# Designing a minibinder for an osmotin thaumatin-like protein

The target is an osmotin thaumatin-like protein from Cantharellales.

Target sequence: MFSLQKLAVSALLFVGSASAAHTFNLVNRCGSGVPLLVHNWGRTPYTGAQPGTVGAGQTRTLTMPDGWNGRICHNVGGCGNSCYGSCSMTEFNLDTGDFYTPQAYDISNIQGYTIAQSISVANDGGCQSVTCRAANCPCSQAYPIGDLSGCGNDSPVRACGAGAKAFTITCC

Starting binder: MMERTFAIFKELYPDLSDDEVDELVEVFFEESGGENSPTLMKSMKDAEKLIEFIKKFYERYKQ

The two are predicted to dock like this:
């Protein structure tokens, strides 16, 4: 048979740990399960297991790498395997070097609204939270449906300082 | 941020697939960040400038 054992060591060489990895607690306070999809926008990708459906009242914890640029979307509005389609999402650009502000994050309903959600940062009070509980929540809390203007000045985006963050993303 | 940029690419170039636009957004931020991040940040705060910046990027990207 083929020498598969000769290749096992090579797979271990690709396991990297980012020095400033971020903890993501995906908290479902809804009365039913919420399917969540993680999508990478480049930079250092998340390569762990997809969260899948987080059960009602359950929490799923992910470790996002230092330099992660990506999003987490609701798979209840017709979004596919890459968050394309009609659903709400949260977006994160974390220590990538893309912006002067090391962390940037937001709630986006540009493609549609599905489930109330919030982003907060447990370990850094300088990182403001956002909460959107309706399709018509204000620009201070989310990009509205169909918004290409960024509310005129990209006001939905929150920003804060560098280093490992403990994000809580709450559904309902 | 990225979803907004994705949506603008789709509006400007509706014949591009979702996977093609996804790659364009990735490259757009990677090329526009770093030393050029002040220009990117200013463009994100002015929709007409962002659209112009995206159009110029796309013309360079495709040749």

All structures and outcomes here are computed predictions, untested in the laboratory.

## Trial 1

The binder's M1 hydrogen-bonds through its backbone to target E91, D106 and Y143, and packs among residues including F92, F99 and V157. What does M1→S do?

The replacement is predicted to be very harmful, and no reliable bound structure emerges. Serine could offer the same backbone bonds, so the long, nonpolar side chain probably matters.

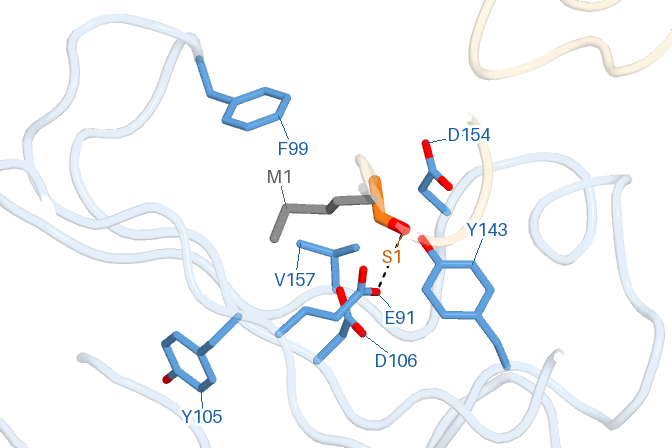
M1→S near target E91, F99, D106 and Y143, with the old side chain gray, the new one orange and target residues blue. These views use one predicted model apiece and draw its polar contacts as dashes; the text counts only contacts that most of the models share.

## Trial 2

Binder E30 hydrogen-bonds to the backbone of target R43, G34 to that of target G97, and K45 rests on target N153. How do E30→Y, G34→L and K45→N fare?

The set is predicted to be severely harmful, leaving the binder's placement uncertain. The loop at 34 may need glycine's flexibility, but no replacement can be blamed individually.

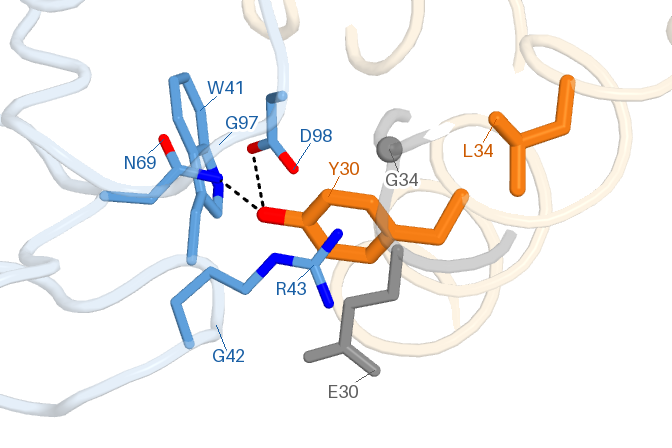
E30→Y and G34→L near target R43 and G97.

## Trial 3

Binder F6, in helix 1, lies against target W41 and Y84, while M41, in helix 3, meets target F99 and Y100. What follows from F6→L with M41→F?

A harmful effect is predicted. L6 keeps both partners, and F41 trades target Y100 for T101. The smaller leucine may cover the rings less well, though either change could be responsible.

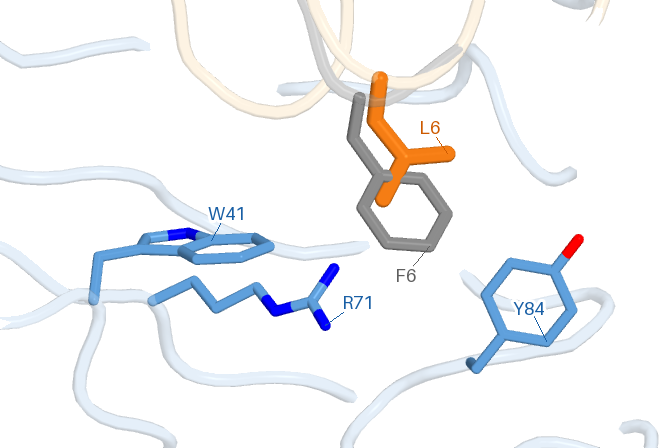
F6→L near target W41 and Y84.

## Trial 4

Binder R4 forms a salt bridge with target D154 and hydrogen-bonds to the backbone of L148 and S149. Binder E11 touches target L148, and E30 holds target R43. What about R4→A, E11→D and E30→I?

These are predicted to be very harmful, with no convincing complex. Losing arginine's charge and reach is a plausible cause, though not an isolated one.

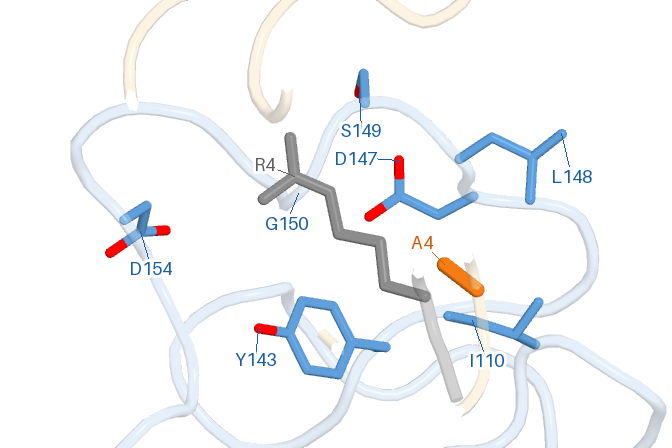
R4→A near target L148, S149 and D154.

## Trial 5

Binder M2 packs against target W41 and N69, D22 hydrogen-bonds to target H39, and M41 meets target F99 and Y100. How do M2→L, D22→E and M41→K compare?

Together they are predicted to be strongly harmful. E22 adds a hydrogen bond to target Y84, but L2 loses target N69 and K41 only grazes target Y100. The lost packing may outweigh the new bond.

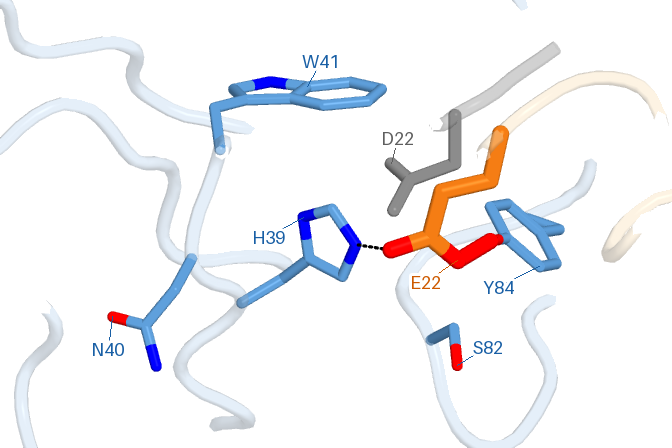
D22→E near target H39, W41 and Y84.

## Trial 6

Binder F6 contacts target W41 and Y84, S37 target F99, and K45 target N153. What comes of F6→M, S37→I and K45→F?

The prediction is a very harmful change. M6 and F45 keep their partners, but I37 leaves target F99, and binder M1 loses its bond to target E91. The N-terminus may be seated less well, through any of the replacements.

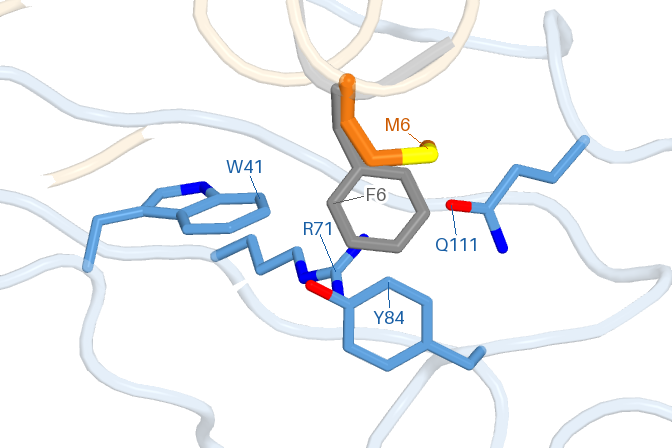
F6→M near target W41, Y84 and Q111.

## Trial 7

Binder I8 leans on target L148, G34 bonds to the backbone of target G97, and K45 touches target N153. What happens with I8→G, G34→E and K45→Q?

The combination is predicted to be highly harmful, and no dependable binding arrangement appears. Glycine may weaken helix 1, or glutamate may strain the loop at 34.

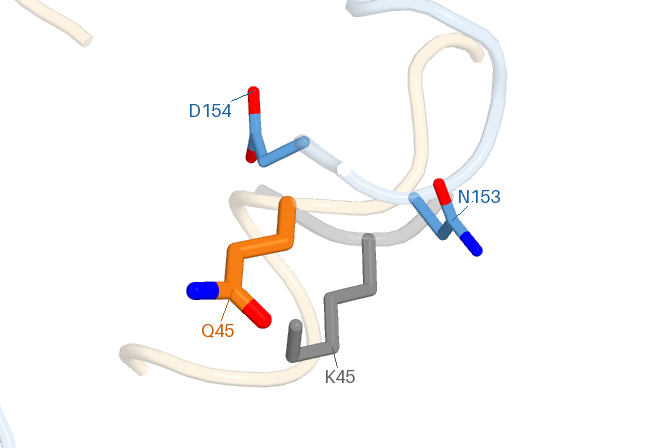
K45→Q near target N153 and D154.

## Trial 8

Binder A47, in helix 4, sits against target S149. What is the effect of A47→Q?

It is predicted to be helpful, and this design takes over from the starting binder as the current lead. Q47 contacts both target L148 and S149, while binder S37 gains a hydrogen bond to the backbone of target D98. The longer side chain probably covers more of the target's loop.

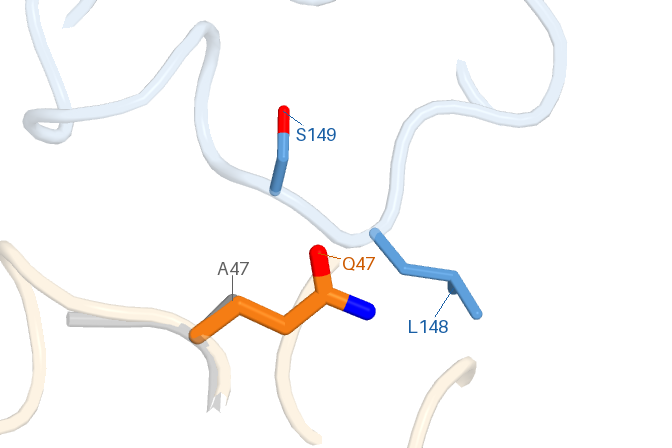
A47→Q near target L148 and S149.

## Trial 9

Binder M44, in helix 3, just brushes target D154. How does M44→S fare?

The replacement is predicted to be very harmful. S44 makes no lasting contact, and binder R4, S37 and K45 each lose an interaction. Methionine may support the surrounding structure more than its light contact suggests.

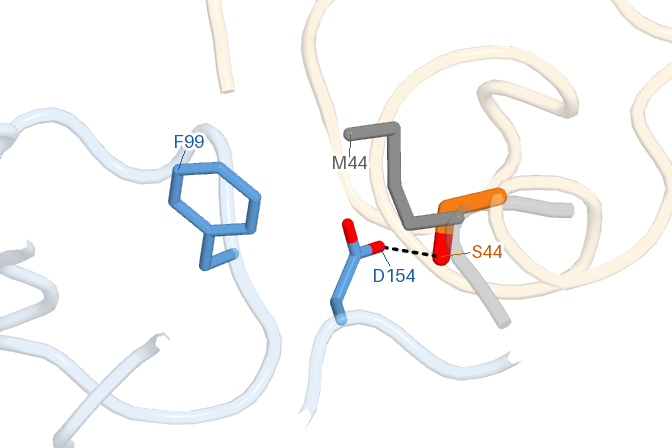
M44→S near target F99 and D154.

## Trial 10

Binder E26, in helix 2, lies against target W41 and G42. What does E26→W bring?

A severely harmful result is predicted, with no trustworthy model of the complex. The bulky ring may not fit here, but there are no modelled contacts to confirm this.

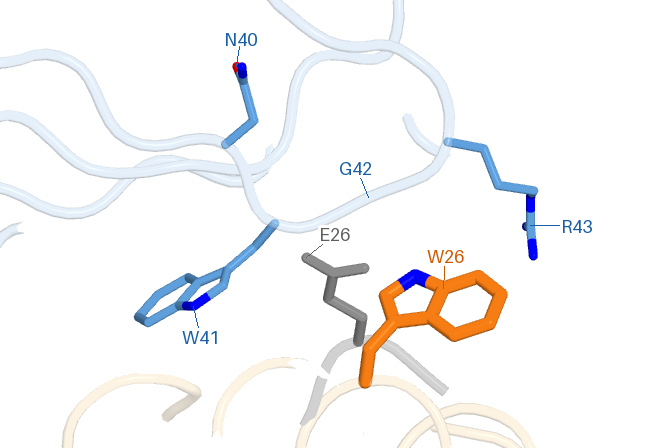
E26→W near target W41 and G42.

## Trial 11

In the current lead, binder S37 hydrogen-bonds to the backbone of target D98. What follows from S37→N?

This is predicted to be strongly harmful. N37 finds no steady partner, and backbone bonds from binder G34 to target G97 and binder M1 to target E91 disappear. With the earlier isoleucine, this suggests little room for a larger residue.

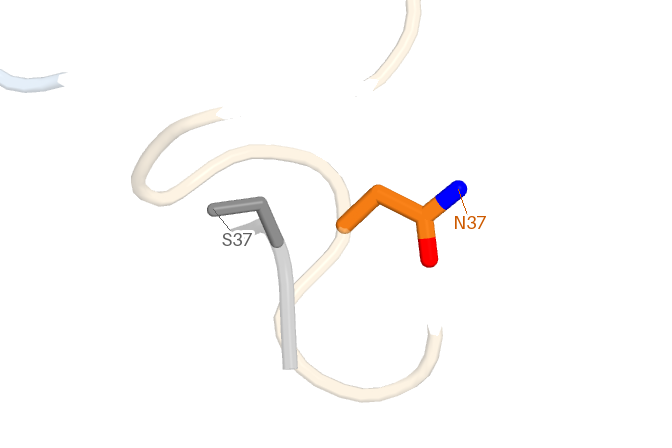
S37→N with the old binder overlaid on the new pose and no target residue near enough to draw.

## Trial 12

Binder F29, in helix 2, packs against target F99. What does the added hydroxyl of F29→Y do?

It is predicted to be very harmful. Y29 keeps that packing and gains a backbone hydrogen bond to target R43, while binder R4 loses target Y143. The site may disfavor polar groups, though the contacts hardly explain so large an effect.

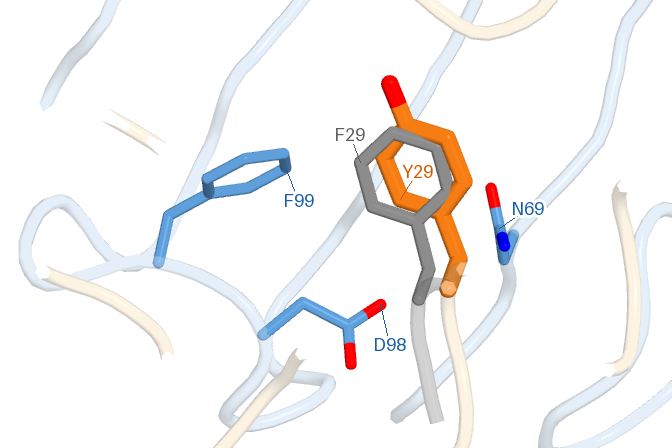
F29→Y near target N69, D98 and F99.

## Trial 13

Binder E3 forms a salt bridge with target R71 and a hydrogen bond with Q111, and lies near the like-charged E91. Binder D18 touches target Y84. How do E3→D and D18→N fare?

The pair is predicted to be helpful, and both enter the current lead. D3 keeps those bonds, adds one to target S108 and no longer crowds E91 with its charge. N18 makes a backbone hydrogen bond to target Y84. Reduced repulsion may contribute, but the credit cannot be divided.

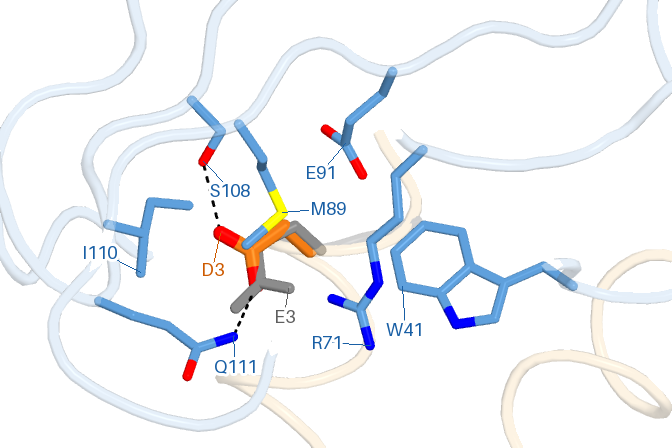
E3→D near target R71, E91, S108 and Q111.

## Trial 14

Binder D22 now bonds to target H39 and R71, M44 touches target D154, and Q47 covers target L148 and S149. What about D22→Y, M44→R and Q47→S?

The prediction is that they are harmful. R44 gains a salt bridge with target D154, but Y22 loses the one with target R71 and S47 scarcely reaches its partners. Binder M1 also loses bonds to target E91 and D106. These losses probably outweigh the gain.

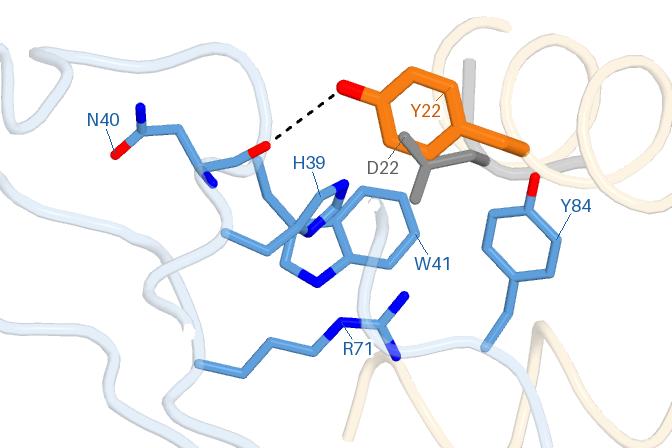
D22→Y near target H39, W41 and R71.

## Trial 15

Binder M2 rests on target W41 and N69, and M41 on target F99 and Y100. What do M2→Q and M41→H change?

They are predicted to be harmless but bring no gain, so the current lead stays. Q2 hydrogen-bonds to target N69 and the F92 backbone, while H41 has no persistent contact. The effects may cancel, or both may be small.

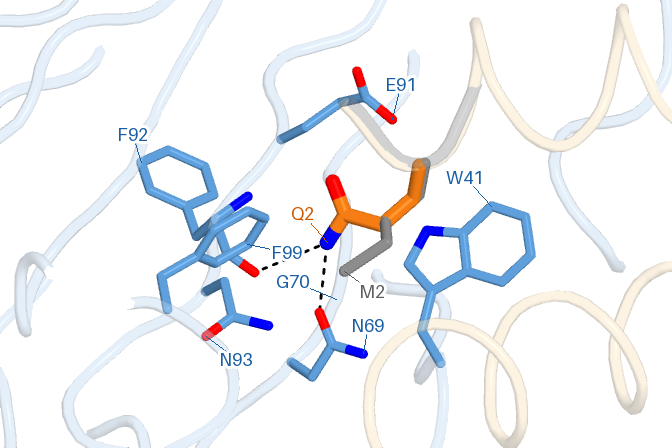
M2→Q near target W41, N69 and F92.

## Trial 16

Binder A7, in helix 1, grazes target I110 and L148, while Q47 meets target L148 and S149. What comes of A7→L with Q47→E?

This pair is predicted to be harmful. L7 packs against target I110, Q111 and L148, and E47 keeps its partners, but binder D3 loses target S108 and binder R4 its packing on target S149. Leucine may displace helix 1, or the new charge may be unfavorable.

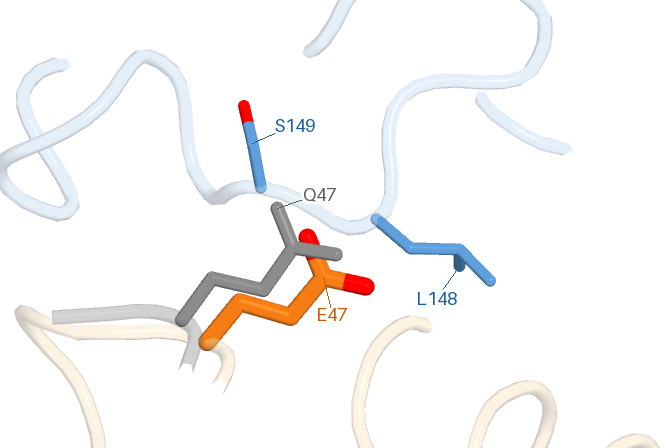
Q47→E near target L148 and S149.

## Trial 17

Binder D19, in helix 2, makes only glancing contact with target Y84. What does D19→E do?

The replacement is predicted to be neutral and is not kept. E19 is equally marginal, so the extra length probably finds nothing to engage.

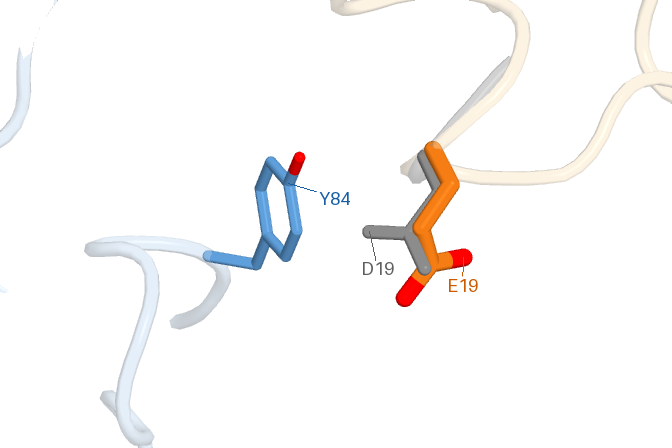
D19→E near target Y84.

## Trial 18

Binder A7 grazes target I110 and L148, P38 in helix 3 has no steady target contact, and M41 meets target F99 and Y100. How do A7→Q, P38→E and M41→H fare?

The set is predicted to be helpful and joins the current lead. Q7 packs against target I110 and Q111, H41 and binder L40 touch target Y100, and E38 stays clear of the target. Binder N18 and E30 lose hydrogen bonds. Better packing may explain the gain, but no replacement is isolated.

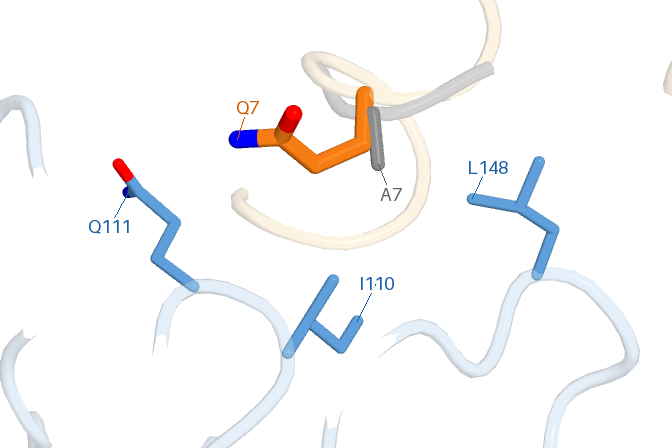
A7→Q near target I110, Q111 and L148.

## Trial 19

Binder F29 still packs against target F99. What is the effect of F29→K?

A very harmful effect is predicted. K29 forms a salt bridge with target D98 but leaves F99, as does binder M1. Together with the tyrosine result, this suggests a need for a nonpolar ring.

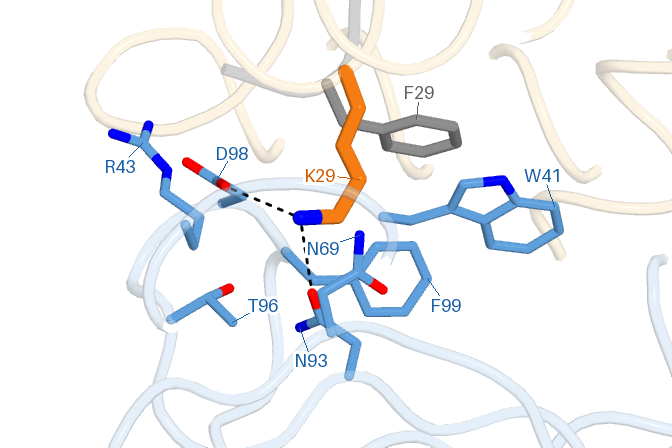
F29→K near target N69, D98 and F99.

## What this target wants

The best design comes from trial 18 and is predicted to be far better than the start, with a confidently modelled interface. It carries E3→D, A7→Q, D18→N, P38→E, M41→H and A47→Q.

Final binder: MMDRTFQIFKELYPDLSNDEVDELVEVFFEESGGENSETLHKSMKDQEKLIEFIKKFYERYKQ

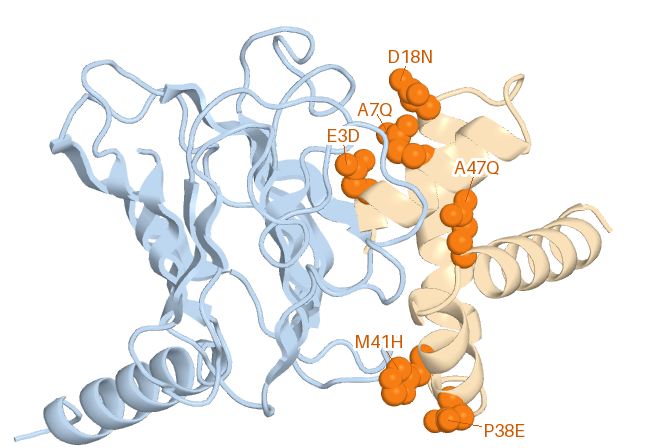
The final complex, with the target pale blue, the binder pale orange and side chains that differ from the start as orange spheres.

The predictions favor a firmly seated binder N-terminus, with backbone bonds to target E91 and methionine at position 1. They also favor a short acid at 3 near target S108 and Q111, and arginine at 4 reaching target D154, although neither position was changed alone.

Single replacements support phenylalanine at binder position 29 against target F99, a small serine at 37, methionine at 44, glutamate over tryptophan at 26, and glutamine at 47 against target L148 and S149. Combined replacements more tentatively support phenylalanine at 6, glutamine at 7 and glycine at 34.

The predictions argue against shrinking binder M1 or M44, enlarging E26 or S37, and adding polar groups at 29. A new salt bridge or hydrogen bond is not expected to compensate for disturbing the contacts already in place.